Substitutions in a minibinder against Malassezia diphthamide biosynthesis protein 4

The target was diphthamide biosynthesis protein 4 from Malassezia.

Target sequence: MDAYAILGVAPTASLVEIRAAYLQLARVHHPDKQSGRTTSAEDERIREINHAYETLRDEHTRAVYDQSRADLLRKHATRTLRISEEVDLDAFELVDTPSMHFRYPCRCGQAYLLTPAQLADGIRQVPCTGCSETILVTWTDDDE

Starting binder sequence: SEEEREEAREYVLKKFEEYFKKKGLSEELFERFLKFLEENPKDMNFLVDVVLEEDDEDIEEMLDFRIRGRTSEFLRDIEENN

Predicted complex (target, then binder):
Amino acid sequence: MDAYAILGVAPTASLVEIRAAYLQLARVHHPDKQSGRTTSAEDERIREINHAYETLRDEHTRAVYDQSRADLLRKHATRTLRISEEVDLDAFELVDTPSMHFRYPCRCGQAYLLTPAQLADGIRQVPCTGCSETILVTWTDDDE
Amino acid sequence: SEEEREEAREYVLKKFEEYFKKKGLSEELFERFLKFLEENPKDMNFLVDVVLEEDDEDIEEMLDFRIRGRTSEFLRDIEENN
């Protein structure tokens, strides 16, 4: 999972925003808010969040990470992206493991994932995690 | 100052020890953990820097979260080396 996605911030986030997101996650995972049900999954999530912050908090390590991320995106971008279908957000399953996100199954057997942060940023084109298929996510403020 | 950094280091180590006691982990395991920290001094330097920052509320939450993560990583490394 992408370090920016783990912290729930945009790839363009400032160091101040990254720090604030990290502190927010630390508050959520505070022992007083966890009723004593510490699991290996919870421990792994804590380690992932700390690792993501260590990667992004330093300008040098962040620049190296961003270069590697850009290289990966360029490798996938050598294929022409096409919108295979339009999917209403209501068709997405809301899950909270490892973190809160929307999930829609892809034909390839993997899935399309959309985080609340991505929704807030207005992301409407979501690629599959396992193939080159992309969907357009639609929703309405239909209750008003 | 160097005195402030030493005080911050003692504070961080005290928090780790309190956490180990809370988890029911032995003093022997804590001694091994101290050696683990000495082998990775950049992490201790970071934690000292966090303590020396001025916002007390942010300090406690960041320190707690880092302590939990480092302890979990240490315990996992011990299990994998068996």
């Amino acid at each position: 999972m992408d370090a920016y996605a783990i912290l729930g911030v945009a790839p363009t986030a400032s160091l101040v925003e990254i720090r604030a997101a990290y502190l927010q996650l630390a508050r959520v995972h505070h022992p007083d808010k966890q009723s004593g049900r510490t699991t290996s999954a919870e421990d792994e999530r804590i380690r992932e969040i700390n690792h993501a912050y260590e990667t992004l908090r330093d300008e040098h390590t962040r620049a190296v990470y961003d270069q590697s991320r850009a290289d990966l995106l360029r490798k996938h971008a050598t294929r022409t992206l096409r919108i295979s279908e339009e999917v209403d957000l209501d068709a997405f399953e809301l899950v909270d493991t490892p973190s809160m996100h929307f999930r829609y199954p892809c034909r390839c057997g993997q899935a399309y994932l959309l985080t609340p942060a991505q929704l807030a940023d207005g992301i409407r084109q979501v690629p599959c995690t396992g193939c080159s298929e992309t969907i357009l996510v639609t929703w309405t403020d239909d209750d008003e | 100052s160097e005195e402030e950094r030493e005080e911050a280091r003692e504070y961080v180590l005290k928090k780790f020890e309190e956490y180990f006691k809370k988890k029911g982990l032995s003093e022997e395991l804590f001694e091994r953990f101290l050696k683990f920290l000495e082998e990775n001094p950049k992490d201790m330097n970071f934690l000292v820097d966090v303590v020396l920052e001025e916002d007390d509320e942010d300090i406690e939450e960041m320190l707690d979260f880092r302590i939990r993560g480092r302890t979990s990583e240490f315990l996992r490394d011990i299990e994998e080396n068996n």

All structures and effects on binding described here were computed, not measured in the laboratory.

1. The first candidate introduced Arg68His/Ser72Val into helix 4 of the starting binder, which served as the baseline and had no reliable placement on the target. The modelled interaction was essentially unchanged. The candidate could not be placed reliably either, and neither substitution was kept.

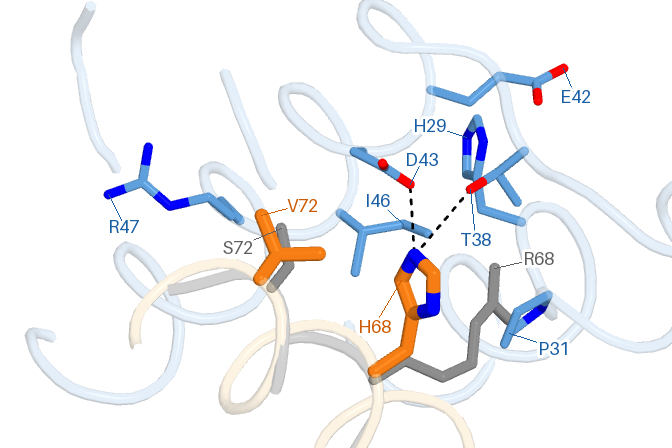
Arg68His/Ser72Val with target His29, Pro31, Glu42, Asp43 and Arg47, showing old side chains in gray, new ones in orange and target residues in blue. Here and below, any dashes link polar atoms that lie close in one sampled model; a bond that most other predictions lack is treated as absent in the text.

2. Glu31Gln/Glu61Ile replaced acidic residues in binder helices 2 and 4, neither with assignable contacts. The modelled interaction got stronger, and this candidate became the baseline. The binder now adopted a defined position, with Ile61 against target Ala26 and Arg27, while Gln31 made no consistent contact. Isoleucine plausibly suited the alanine methyl group and the aliphatic stretch of the arginine, although either substitution could have contributed.

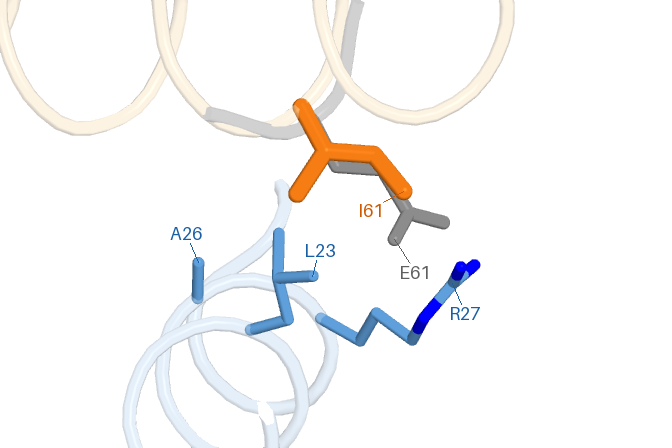
Glu61Ile with target Leu23, Ala26 and Arg27.

3. Phe65Leu/Arg76Lys altered two residues of helix 4. Binder Phe65 had contacted target Tyr22, Ala26, His29, Ile46, Ile49 and Asn50, while Arg76 lay against the similarly charged target Arg47. The pair was predicted to be tolerated but offered no gain, so the baseline stood. Leu65 retained target Tyr22, Ala26 and Ile46 and a backbone hydrogen bond to Asn50, suggesting that an aromatic ring was dispensable. Lys76 still placed a positive charge near target Arg47.

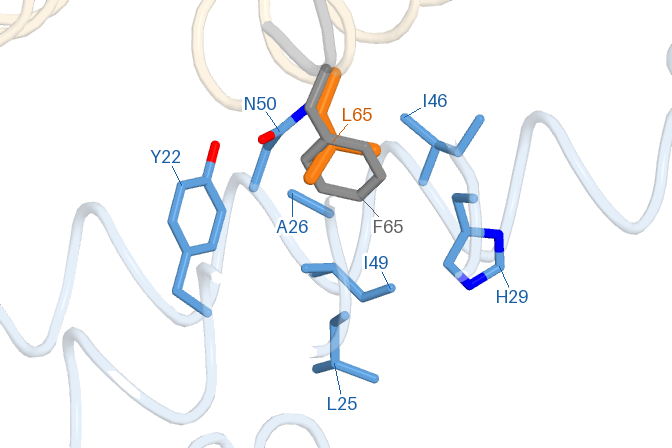
Phe65Leu with target Tyr22, Ala26, His29, Ile46, Ile49 and Asn50.

4. In Ile61Asn/Ser72Arg, the binder exchanged the isoleucine resting on target Ala26 and Arg27 and a serine that touched target Asp43 and hydrogen bonded to Arg47. The modelled interaction got weaker, and the pair was discarded. No dependable binding arrangement remained. Lost nonpolar packing at position 61, or a bulky positive side chain beside target Arg47, might have been responsible.

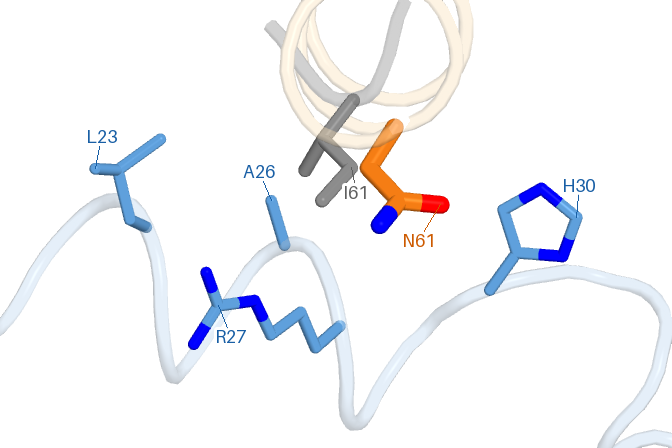
Ile61Asn with target Leu23, Ala26, Arg27 and His30.

5. Phe65Leu/Arg68Asn again replaced the ring lying among target Tyr22, Ala26 and Ile46. Binder Arg68 had hydrogen bonded to the backbone of target His29, touched Pro31 and formed a salt bridge with Glu42. This combination was predicted to be severely damaging and was dropped. The binder lost its defined position. Since Leu65 had been tolerated in candidate 3, suspicion fell on asparagine, which lacks the reach and charge of arginine.

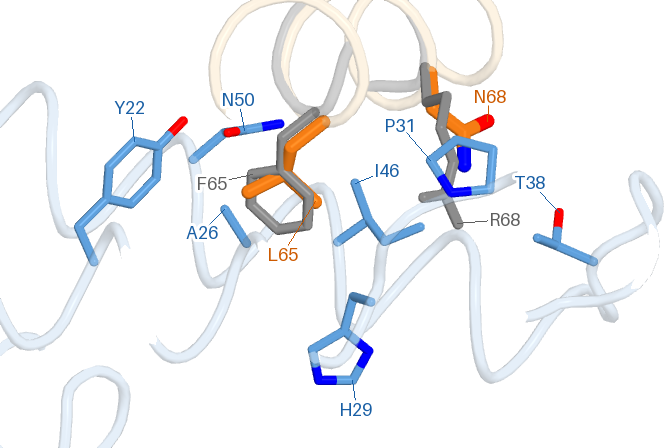
Phe65Leu/Arg68Asn with target Tyr22, Ala26, His29, Pro31 and Ile46.

6. Phe65Leu/Arg66Leu paired the same substitution with replacement of binder Arg66, which had hydrogen bonded to the backbone of target Asn50 and formed a salt bridge with target Glu54. The prediction was advantageous, and both leucines entered the baseline. Leu65 preserved most of the phenylalanine's contacts, and Leu66 settled against target Tyr22 and Asn50. Elsewhere, binder Phe46 gained contact with target Glu54, and binder Met62 with target Tyr53. Comparison with candidate 3 suggested that Leu66 usefully extended the nonpolar face, though it was never tested alone.

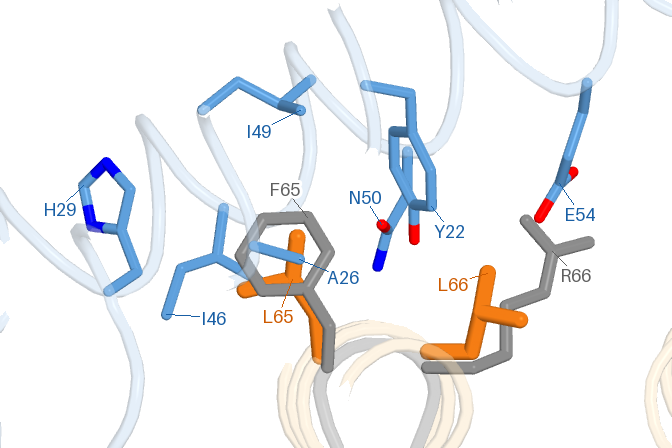
Phe65Leu/Arg66Leu with target Tyr22, Ala26, Ile46, Asn50 and Glu54.

7. Met62Trp/Leu66Arg enlarged the methionine contacting target Tyr22, Leu23 and Tyr53 and restored arginine where leucine had met target Tyr22 and Asn50. The modelled interaction got much weaker, leaving the baseline in place. Trp62 additionally reached target Arg19, and Arg66 paired with target Glu54. However, binder Asp58 lost its salt bridge to target Arg19, and binder Phe46 and Arg70 lost their respective packing and salt bridge with target Glu54. The larger side chains may have displaced existing partners.

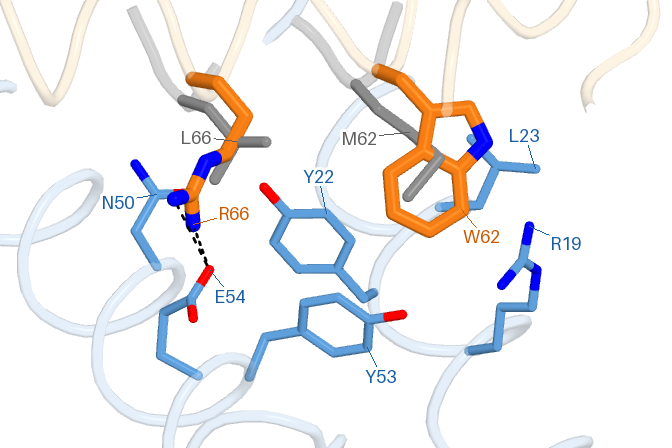
Met62Trp/Leu66Arg with target Arg19, Tyr22, Leu23, Asn50, Tyr53 and Glu54.

8. Met62Gly/Leu65Val shortened two binder residues that shared target Tyr22, with Met62 also touching Leu23 and Tyr53, and Leu65 touching Ala26, His29 and Ile46. Predicted to be damaging, the pair was not retained. Gly62 offered only a backbone hydrogen bond to target Tyr22, while Val65 lay against target Ala26 and His30. Binder Asp64 and Arg68 found new contacts, but these apparently could not offset the reduced nonpolar packing and other losses, including the salt bridge from binder Asp58.

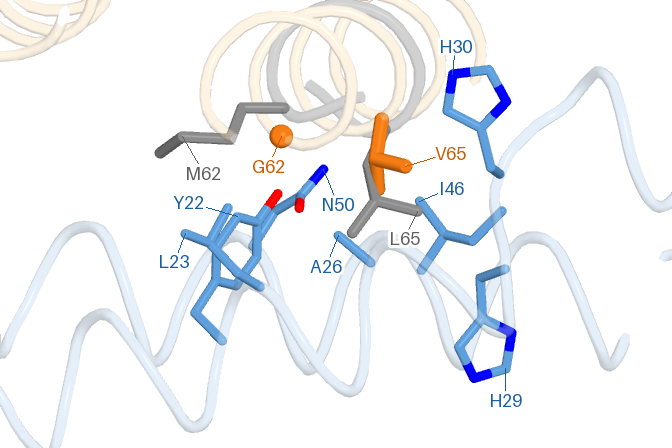
Met62Gly/Leu65Val with target Tyr22, Leu23, Ala26, His30 and Ile46.

9. Phe46Asp/Glu54Ser changed binder helix 3 and the following loop. Phe46 had rested on target Tyr53, Glu54 and Arg57, and the binder's own Glu54 had formed a salt bridge with target Arg19. A far weaker modelled interaction resulted, and the baseline was kept. The candidate could not be positioned with confidence. Possible causes were the exchange of an aromatic ring for a carboxylate near target Glu54 and the removal of the loop's salt bridge.

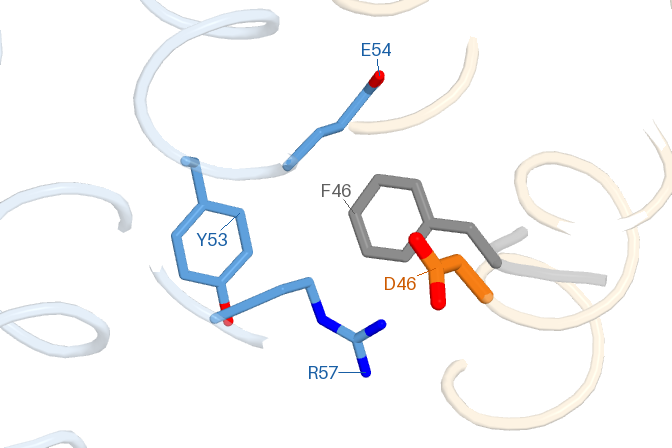
Phe46Asp, overlaid on the baseline's pose, with target Tyr53, Glu54 and Arg57.

10. Glu54Asp/Ile61Lys shortened the binder acid paired with target Arg19 and replaced the isoleucine then contacting target Ala26, Arg27 and His30. The substitutions were predicted to be highly damaging and were set aside. No reliable complex emerged. Lysine may have been repelled by target Arg27, and, as in candidate 4, a nonpolar side chain had been given up at position 61. The shorter reach of aspartate could also have mattered.

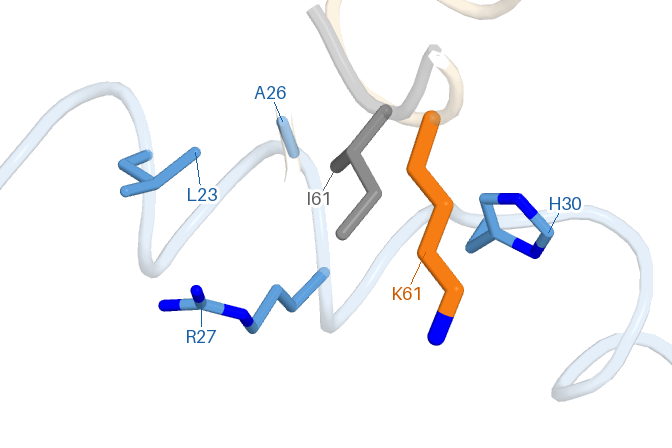
Ile61Lys, overlaid on the baseline's pose, with target Leu23, Ala26, Arg27 and His30.

11. Asp64Gly/Arg76Ile replaced binder residues that touched target Pro31 and Arg47, respectively. The modelled interaction stayed about the same, and the baseline was unchanged. Gly64 made no persistent contact, Ile76 only grazed target Arg47, and binder Ile61 gained contact with target Leu23. Neither original side chain seemed essential, although relief of charge repulsion could have balanced lost packing.

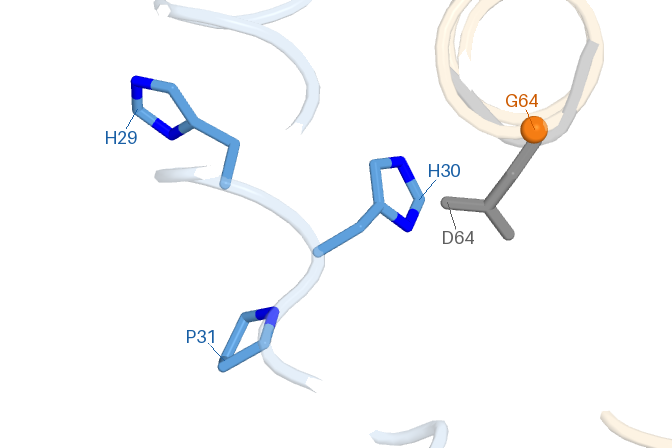
Asp64Gly with target His29, His30 and Pro31.

12. Lys23Glu/Asp55Pro involved residues in binder helix 1 and the loop before helix 4, neither of which consistently touched the target. The pair was predicted to be advantageous and was carried forward as the baseline. Pro55 lay against target Arg19, whereas Glu23 still had no stable partner there. Binder Asp43 also ceased to lie near the similarly charged target Glu54. A stiffer loop or reduced repulsion might explain the gain, but the two substitutions were not separated.

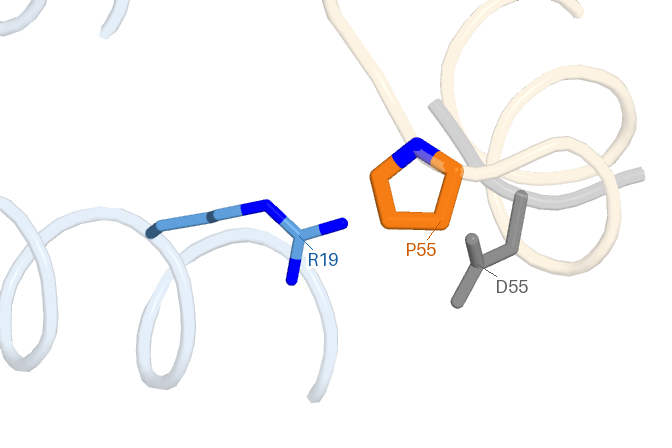
Asp55Pro with target Arg19.

13. Asp64Gly/Leu65Ala trimmed the aspartate beside target Pro31 and the leucine among target Tyr22, Ala26, His29 and Ile46. The modelled interaction got weaker, so neither substitution was adopted. Ala65 kept target Ala26, Ile46 and the backbone hydrogen bond but no longer reached Tyr22 or His29. Binder Leu66 also lost target Tyr22, although some contacts formed elsewhere. Because Gly64 had been tolerated in candidate 11, insufficient bulk at position 65 was the likelier cause.

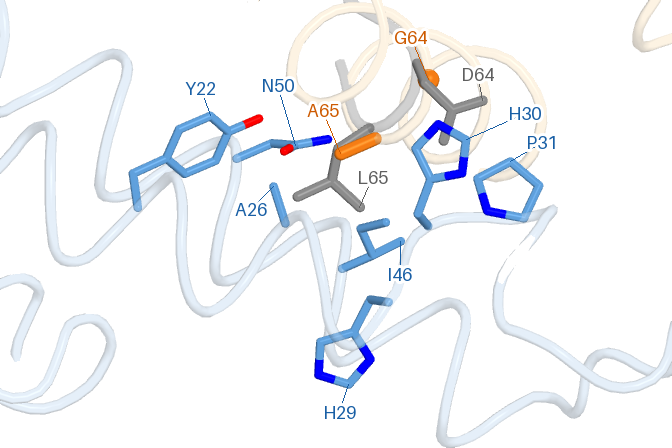
Asp64Gly/Leu65Ala with target Tyr22, Ala26, His29, Pro31 and Ile46.

14. Val50Ala/Leu65Gly shortened a binder valine that only brushed target Arg57 and removed the leucine side chain from among target Tyr22, Ala26, His29 and Ile46. The predicted effect was severely damaging, and the candidate was rejected. It had no well-defined placement. Glycine probably sacrificed both packing and helix stability, in keeping with the candidates carrying valine or alanine at position 65, though Ala50 may have contributed.

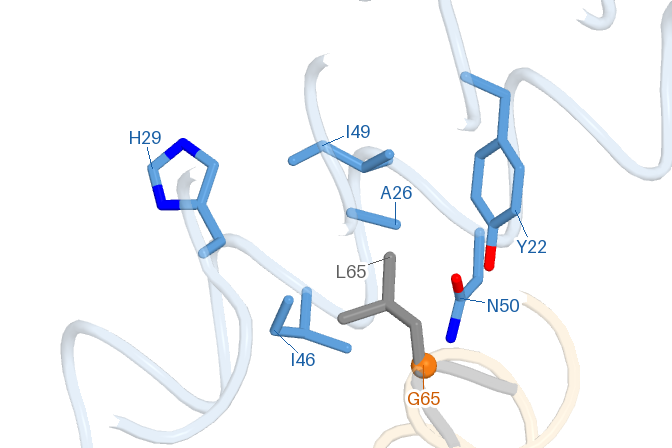
Leu65Gly with target Tyr22, Ala26, His29, Ile46, Ile49 and Asn50.

15. Phe36Trp/Val50Ile enlarged a binder helix 2 residue with no regular target contact and the valine at the edge of target Arg57. The modelled interaction got stronger, making this the baseline. Ile50 now packed against target Arg57, plausibly because its extra carbon closed a gap. Trp36 made no lasting target contact, so any contribution from it was not explained by the interface.

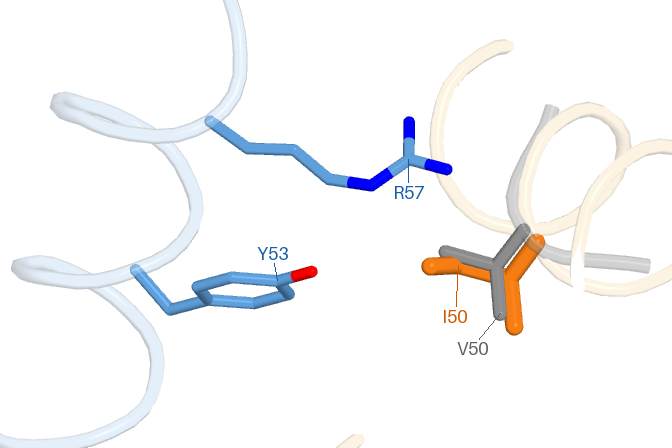
Val50Ile with target Tyr53 and Arg57.

16. Pro55Tyr/Met62Trp replaced the binder proline, by then only lightly touching target Arg19, and the methionine against target Tyr22, Leu23 and Tyr53. The modelled interaction got much weaker, and the baseline remained. Tyr55 found no consistent partner, while Trp62 again reached target Arg19. Salt bridges from binder Asp58 to target Arg19 and from binder Glu54 to target Arg57 disappeared. The resemblance to candidate 7 suggested that tryptophan crowded this charged region, although it was never introduced alone.

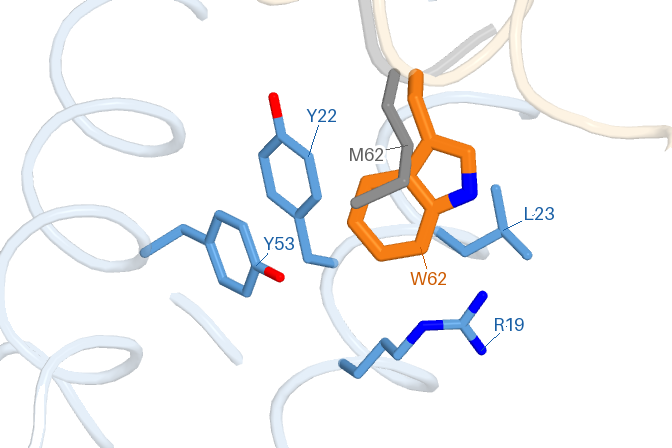
Met62Trp with target Arg19, Tyr22, Leu23 and Tyr53.

Candidate 15 was the best design overall, carrying Lys23Glu/Glu31Gln/Phe36Trp/Val50Ile/Asp55Pro/Glu61Ile/Phe65Leu/Arg66Leu. Its interface was predicted with confidence, and its modelled interaction was far stronger than that of the starting binder.

Final binder sequence: SEEEREEAREYVLKKFEEYFKKEGLSEELFQRFLKWLEENPKDMNFLVDIVLEEPDEDIEIMLDLLIRGRTSEFLRDIEENN

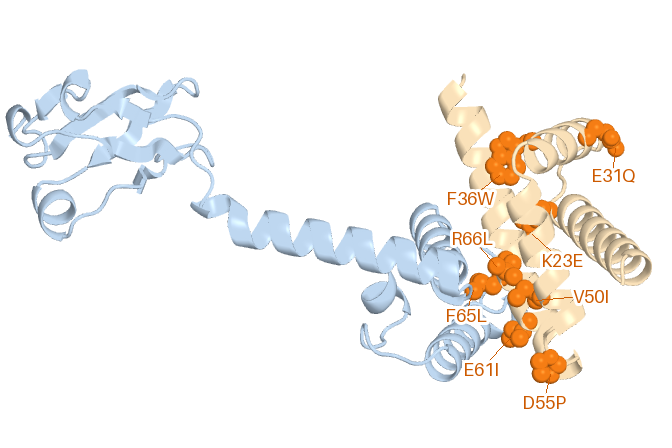
The final complex, with the target in pale blue, the binder in pale orange and side chains that differ from the start as orange spheres.

Against this target, the predictions favored a binder helix presenting medium-sized nonpolar side chains. Binder Ile61, Met62, Leu65 and Leu66 together covered target Tyr22, Leu23, Ala26, Ile46 and Tyr53, and phenylalanine was also acceptable at position 65. On helix 3, aromatic Phe46 and aliphatic Ile50 extended this face to target Arg57.

Around that core, the favored design supplied complementary polar groups. Binder Glu53, Glu54 and Asp58 engaged the target's Arg19, Arg27 and Arg57 among them, with Pro55 in the intervening loop. Binder Arg70 paired with target Glu54, binder Arg68 reached the backbone of target His29, and binder Ser72 hydrogen bonded to target Arg47. Binder positions 64 and 76 appeared more permissive.

Because substitutions came in pairs, the individual features to avoid remained inferences. The predictions disfavored binders with a polar or charged residue at 61, glycine or tryptophan at 62, or valine, alanine or glycine at 65, as well as combinations that gave up Phe46, Glu54, Arg68 or Ser72.